# A nanobody against a bacterial MoaD/ThiS family protein

The target, a bacterial MoaD/ThiS family protein: MDPGTHITVQVPGPLRAYCAGARELSVSAANVQAALLDLERRYPTLYAGVCHETGAVRRHINLFVNSNNVRDLQGVDTPLAPGDVLIILPSVSGG

The starting nanobody: QVQLVESGGGLVQPGRSLRLSCAASGYTISDDALAWYRQAPGKQRELVASITSRGRTDYADSVKGRFTISRDNGKNTVYLQMNSLKPEDTAVYYCNVVMEEYWGQGTQVTVSS

Predicted starting complex, target first:
């Protein structure tokens, strides 16, 4: 049984007010979706800035695992390893 | 053109209540989180309250139990009910759509004897 995958979430400036000013958050999650659900539980307004109520990531928000955009990986199903960094960035449009 | 227009501010005595409104036009807020900020003279803007599209709310410690944020998606409007007002609540109040650059001009609330 995995005791938890400890990762760091980097919070963009516009969202830091919704997590008490923190630039980084410690999260235990095995994949990106689990990390986002942990944020929804602890910081619902921060989560709402990242995801629609359907759970889909907003189109102007990019998520990176370390240096790779999750859209180039497995999306929110992208697995996380201990020490990984999940980066939340408002995008320049991908289109 | 997106506009957020705050209203409902004024001069009131301590202990009284005000209800602020923020009406959005050019943008439908129903899928967004909304927030109220305030800025007193000489201070940085601070978060007061927020509400998600599902209705989950959060408040600054200084206003918990006294202020209530709510939304009416049919009117494309967010509200801040401010009860038991104190002089420390004196500020310009702004609404904002979370993660968007849309801000209103603000509405002044002054709490004074």
């Amino acid at each position: 049984m995995d005791p938890g995958t400890h990762i760091t979430v980097q919070v963009p400036g516009p969202l830091r007010a919704y997590c008490a000013g923190a630039r980084e958050l410690s999260v235990s999650a095995a994949n990106v979706q689990a990390a986002l659900l942990d944020l929804e539980r602890r910081y619902p307004t921060l989560y709402a800035g990242v995801c629609h109520e359907t759970g889909a990531v907003r189109r102007h928000i990019n998520l990176f695992v370390n240096s790779n955009n999750v859209r180039d990986l497995q999306g929110v199903d992208t697995p996380l390893a201990p020490g990984d960094v999940l980066i939340i960035l408002p995008s320049v449009s991908g289109g | 053109q997106v506009q957020l227009v705050e209203s409902g501010g004024g001069l009131v005595q301590p202990g009284r209540s005000l209800r602020l409104s923020c009406a959005a036009s050019g943008y439908t807020i129903s899928d967004d989180a909304l927030a109220w900020y305030r800025q007193a003279p000489g201070k940085q803007r601070e978060l007061v309250a927020s509400i998600t599209s599902r209705g989950r709310t959060d408040y600054a410690d200084s206003v918990k139990g006294r202020f209530t944020i709510s939304r009416d998606n049919g009117k494309n409007t967010v509200y801040l009910q401010m009860n038991s007002l104190k002089p420390e609540d004196t500020a310009v109040y702004y609404c904002n759509v979370v993660m968007e650059e849309y801000w209103g001009q603000g509405t002044q609330v002054t709490v004074s004897s």

The site is largely helical. Target Tyr18 meets binder Ala35, Tyr37, Leu47, Ser50 and Val98, while the binder's CDR2 loop lies across target Pro44 and Thr45. CDR1 faces a polar patch formed by target His52, Glu53 and Arg58, and Met99 of CDR3 rests against target Leu15, Gly49 and Pro90.

Residues are numbered sequentially along each chain, without an antibody numbering scheme. All structures and binding changes are computed predictions, not measurements. Each trial makes one mutation in the reference, the best design so far.

## The surface around target Pro44 and Thr45

Trial 1 changes binder Ala33 to Ile, and the variant is expected to be a weaker binder. This CDR1 alanine only grazes target Thr45 and Ala48. A larger side chain might seem able to improve that contact, but the isoleucine variant cannot be placed reliably, which suggests there is little spare room. Alanine stays.

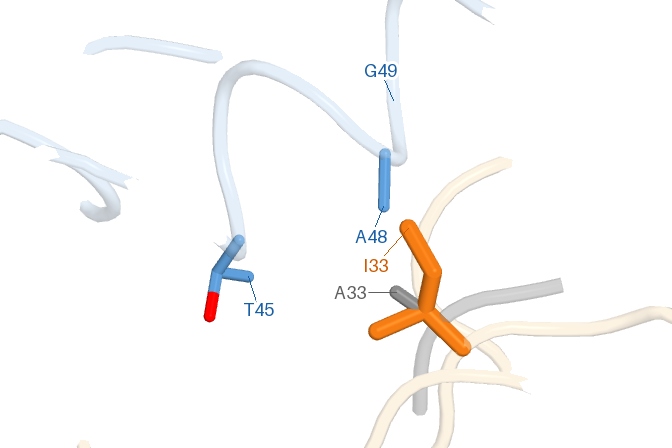
Binder Ala33 to Ile, with the old side chain in gray, the new one in orange, and target Thr45, Ala48 and Gly49 in blue. Each close-up shows one of several predicted models, with close polar atoms joined by dashes; the text goes by what most predictions agree on, which may be fewer bonds.

In trial 2, binder Asp58 to Glu is expected to give a much stronger binder. The CDR2 aspartate has no consistent partner on the target. Glutamate lies against target Pro44 and hydrogen-bonds to both the backbone and side chain of Thr45, probably because its extra methylene brings the carboxylate within reach. Binder Met99 also gains contact with target Pro14. This variant becomes the reference.

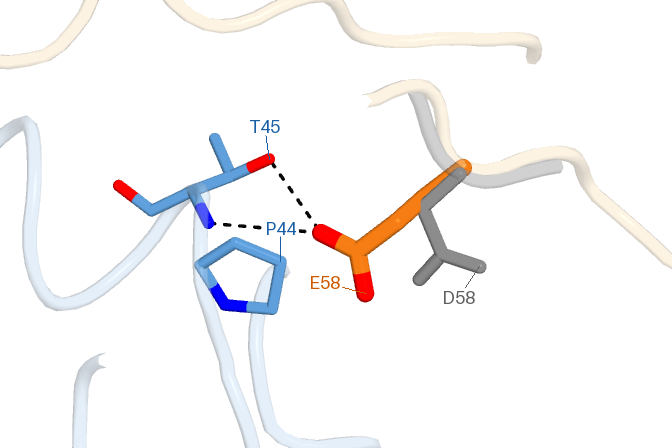
Binder Asp58 to Glu, beside target Pro44 and Thr45.

A much weaker binder is predicted from trial 3, binder Arg56 to Phe. In the reference, this CDR2 arginine leans on target Pro44 and hydrogen-bonds to the backbone of Glu40 and Arg41. A phenyl ring has no donors for backbone carbonyls, which may be why the variant finds no dependable binding position. Arg56 is retained.

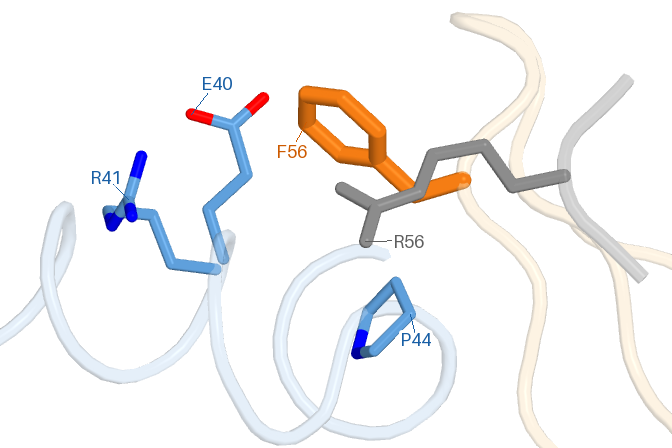
Binder Arg56 to Phe, with target Glu40, Arg41 and Pro44.

## The polar patch and the central contacts

Trial 4 takes binder Asp32 to Glu and is expected to yield a weaker binder. Either acid forms a salt bridge from CDR1 to target Arg58. With glutamate, however, neighbouring binder Asp31 loses its hydrogen bond and packing with target His52, along with its backbone hydrogen bond to Arg58. The longer side chain seems to preserve its own pairing by shifting the loop, and it is not kept.

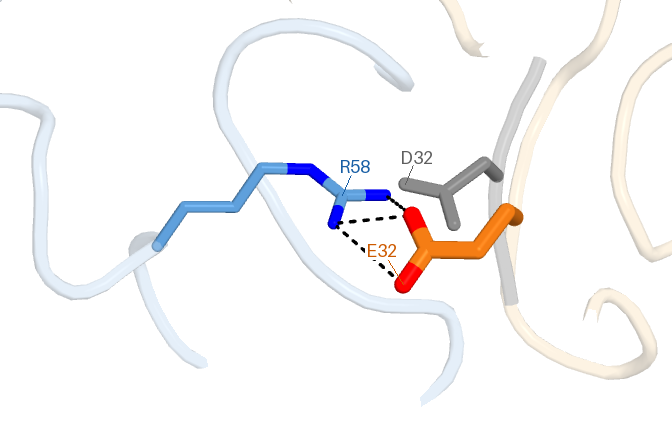
Binder Asp32 to Glu, next to target Arg58.

With binder Val98 changed to Ile in trial 5, the design is expected to be a far weaker binder. The CDR3 valine sits against target Tyr18 and Thr45, whereas the variant's placement is uncertain. Both residues are hydrophobic and branched at the beta carbon, so the added bulk is the likely difficulty. The reference keeps valine.

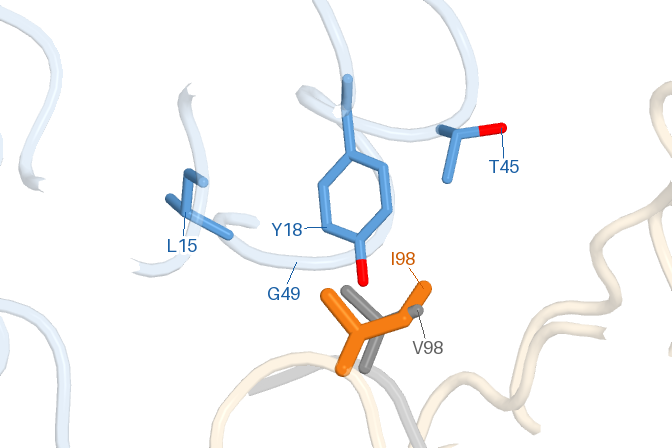
Binder Val98 to Ile, among target Leu15, Tyr18, Thr45 and Gly49.

Trial 6, binder Glu58 to Gly, is predicted to make a much weaker binder. Glycine has no side chain to cover target Pro44 or accept hydrogen bonds from Thr45, and no reliable complex emerges. This supports the inference that the position benefits from a side chain that reaches the target. Glu58 remains.

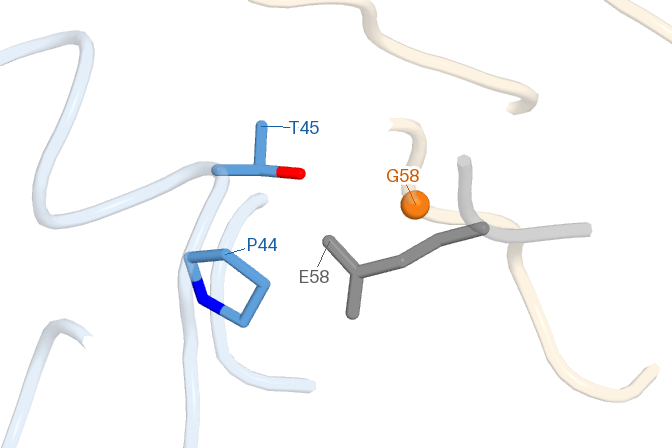
Binder Glu58 to Gly, with target Pro44 and Thr45.

Changing binder Asp31 to Asn in trial 7 is expected to produce a much weaker binder. The aspartate touches and hydrogen-bonds to target His52, bonds to the backbone of Glu53, and engages Arg58 through its own backbone. It also lies near the negative charge of Glu53, so a neutral amide could relieve repulsion. Yet the asparagine variant has no well-defined pose, suggesting that the carboxylate contributes more than it costs. Asp31 stays.

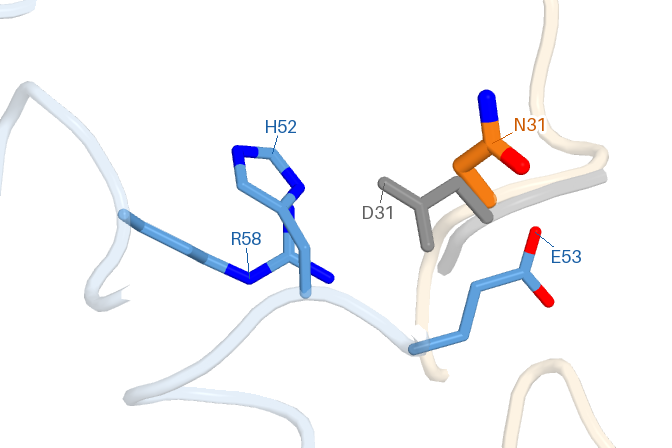
Binder Asp31 to Asn, near target His52, Glu53 and Arg58.

In trial 8, binder Ser50 to Ile, the prediction is a far weaker binder. This CDR2 serine fits against target Thr45 and hydrogen-bonds to it. Isoleucine removes the hydroxyl and adds a branched hydrocarbon. Either change could be responsible, and the variant is too uncertainly placed to distinguish them. Serine is kept.

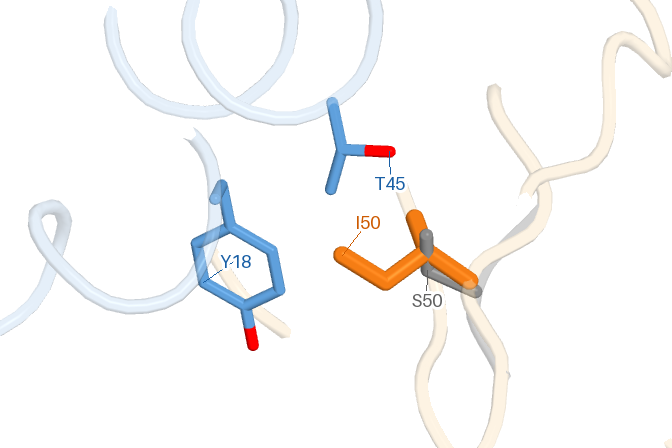
Binder Ser50 to Ile, overlaid on the earlier design's pose, with target Tyr18 and Thr45.

Trial 9 mutates binder Thr52 to Ile, and a much weaker binder is expected. The CDR2 threonine nestles against target Pro44 and Ala48, while the variant yields no trustworthy contacts. Although those partners are nonpolar, the space may be too tight for isoleucine, or the hydroxyl may help shape the loop. The reference is unchanged.

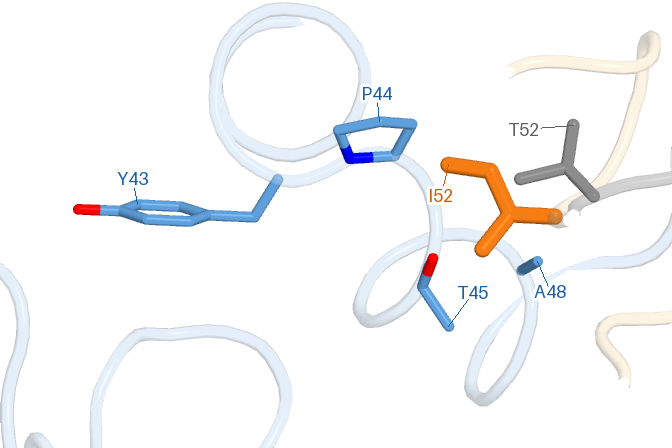
Binder Thr52 to Ile, laid onto the earlier design's pose, with target Tyr43, Pro44, Thr45 and Ala48.

## Along CDR3 and CDR2

Binder Glu100 to Lys, in trial 10, is expected to make a stronger binder. Both CDR3 side chains merely brush target His60, and binder Asp31 loses its packing against target His52, so the contacts do not explain the gain. A longer-range effect of the charge reversal is possible. Lys100 joins Glu58 in the new reference.

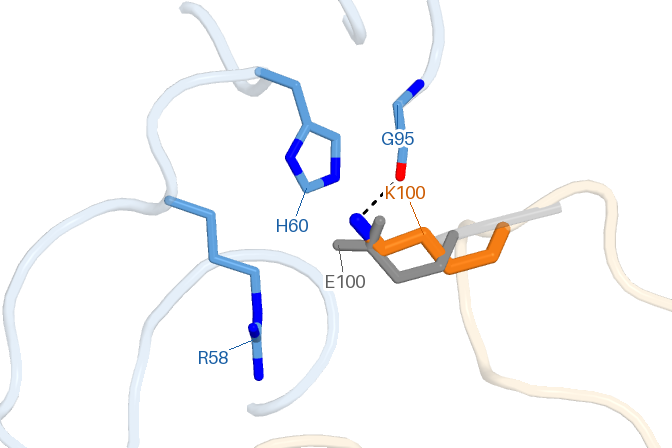
Binder Glu100 to Lys, with target Arg58, His60 and Gly95.

The variant in trial 11, binder Thr52 to Met, is predicted to be a much weaker binder. Threonine's fit against target Pro44 and Ala48 gives way to an uncertain pose. Methionine is unbranched and more flexible than isoleucine, but this apparently cannot compensate for extra size or a missing hydroxyl. Thr52 is retained.

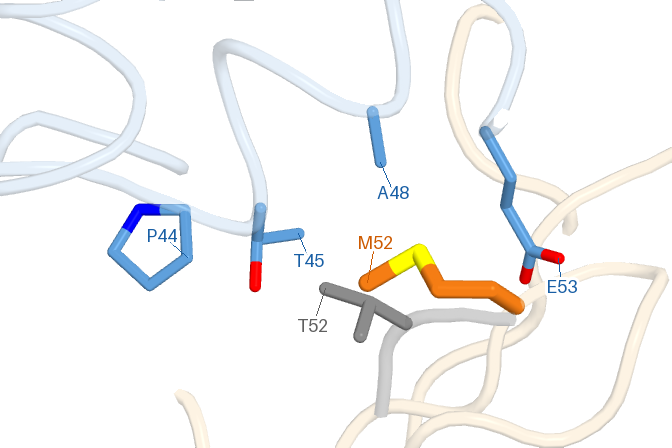
Binder Thr52 to Met, beside target Pro44, Thr45, Ala48 and Glu53.

Trial 12 changes binder Tyr102 to Phe, giving what is expected to be about as strong a binder as the reference. Neither ring at this CDR3 position makes lasting contact with the target, so the hydroxyl probably matters little to recognition. The mutation is not carried forward.

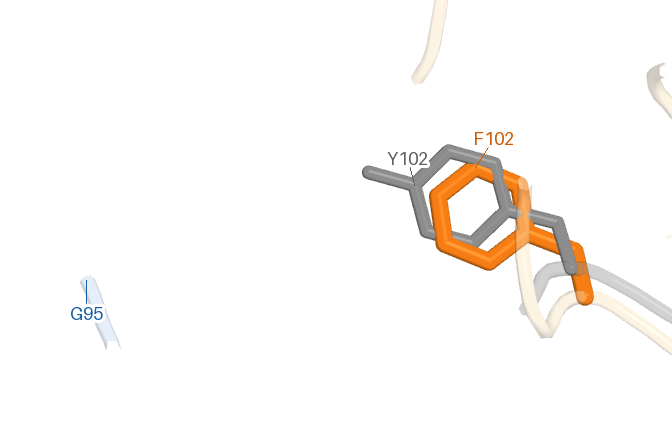
Binder Tyr102 to Phe, shown with target Gly95.

A stronger binder is expected from trial 13, binder Arg54 to Trp. The CDR2 arginine lies against target Glu53 and hydrogen-bonds to its backbone. Tryptophan gives up that bond, keeps the packing, and extends it to target Tyr47 and Ala48. The broad indole ring plausibly buries enough surface to outweigh the lost polar contact. Trp54 enters the reference.

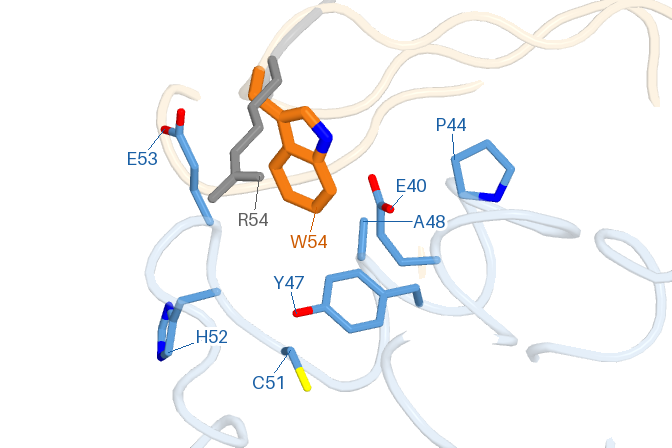
Binder Arg54 to Trp, with target residues including Tyr47, Ala48 and Glu53.

## Facing target Ala48 and Tyr18

In trial 14, binder Ala33 to Lys is predicted to give a far weaker binder. Alanine lightly touches target Thr45 and Ala48, and the lysine variant cannot be positioned with confidence. Crowding would account for both this result and that of isoleucine, with burial of a charge a possible further cost. Ala33 stays.

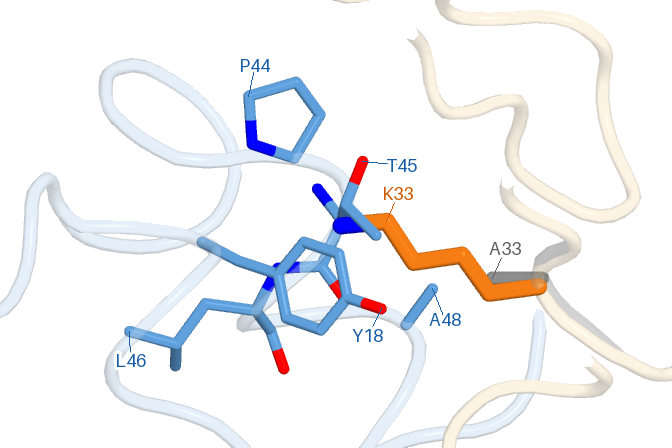
Binder Ala33 to Lys, overlaid on the earlier design's pose, with target residues including Tyr18, Thr45 and Ala48.

Trial 15 takes binder Thr52 to Arg, and the result is expected to be a much weaker binder. No dependable arrangement replaces threonine's contacts with target Pro44 and Ala48. Isoleucine, methionine and arginine differ in chemistry, but all are larger than threonine and lack its hydroxyl, so a tight space is the simplest reading. Threonine remains.

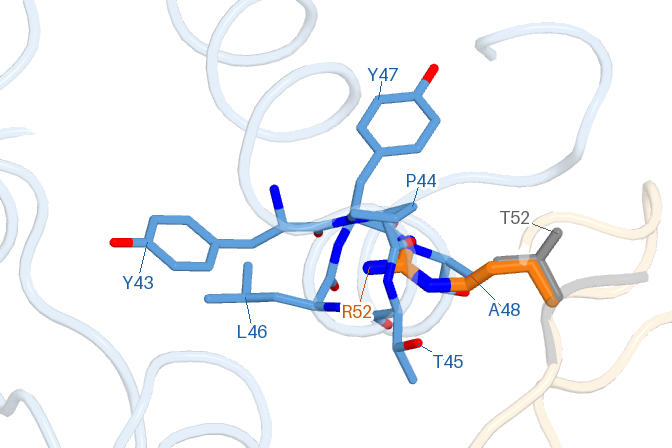
Binder Thr52 to Arg, laid onto the earlier design's pose, with target residues Tyr43 through Ala48.

For binder Val98 to Leu, in trial 16, a much weaker binder is predicted. Valine rests on target Tyr18 in the current reference, while the leucine variant's pose is unresolved. Leucine adds the same carbon as isoleucine with different branching, so their shared outcome points toward size as the limit. Val98 is kept.

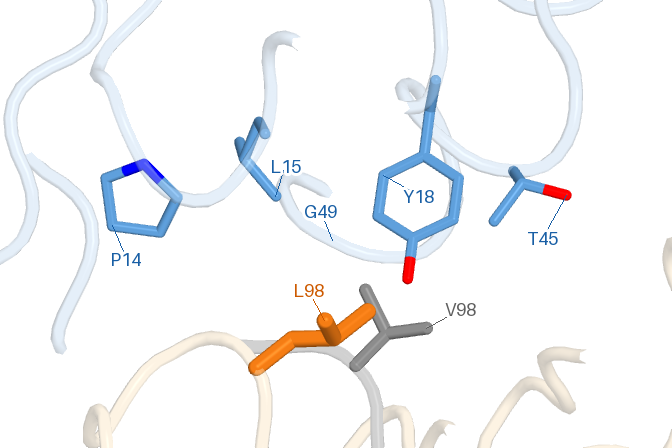
Binder Val98 to Leu, among target Pro14, Leu15, Tyr18, Thr45 and Gly49.

## The whole interface

The best design carries Arg54 to Trp, Asp58 to Glu and Glu100 to Lys. It is expected to be a much stronger binder than the starting nanobody, and its interface is modelled with confidence.

The final sequence: QVQLVESGGGLVQPGRSLRLSCAASGYTISDDALAWYRQAPGKQRELVASITSWGRTEYADSVKGRFTISRDNGKNTVYLQMNSLKPEDTAVYYCNVVMKEYWGQGTQVTVSS

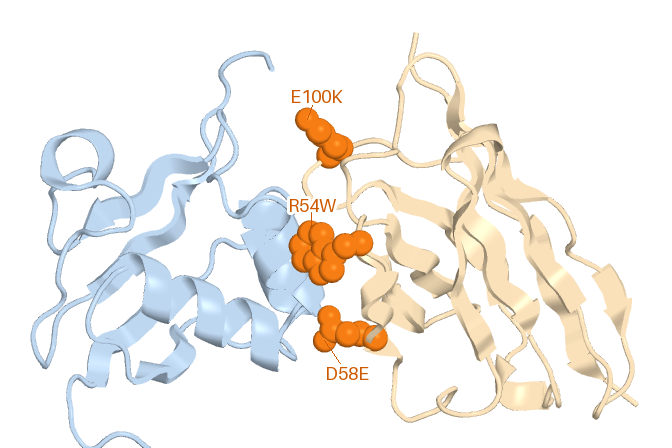
The final complex, with the target in pale blue, the binder in pale orange, and side chains that differ from the start as orange spheres.

The predictions favor a compact centre with longer side chains around it. Binder Ala33, Ser50, Thr52 and Val98, facing target Tyr18, Pro44, Thr45 and Ala48, are best left small: every enlargement tried weakens predicted binding. Position 58 favors a glutamate that reaches target Thr45, and position 54 a broad aromatic ring against target Tyr47 and Ala48. Binder Ala35, Tyr37 and Leu47 around target Tyr18, and Met99 on its nonpolar patch, also carry the modelled interface, though they are untested.

Among the other polar positions, the predictions favor binder Arg56 over phenylalanine, and Lys100 over glutamate for reasons that remain unclear. They also favor short acids in CDR1, where binder Asp31 hydrogen-bonds to target His52 and, in the final design, forms the salt bridge to target Arg58. The changes to avoid are neutralizing binder Asp31, lengthening Asp32, shortening Glu58 and adding bulk at the centre.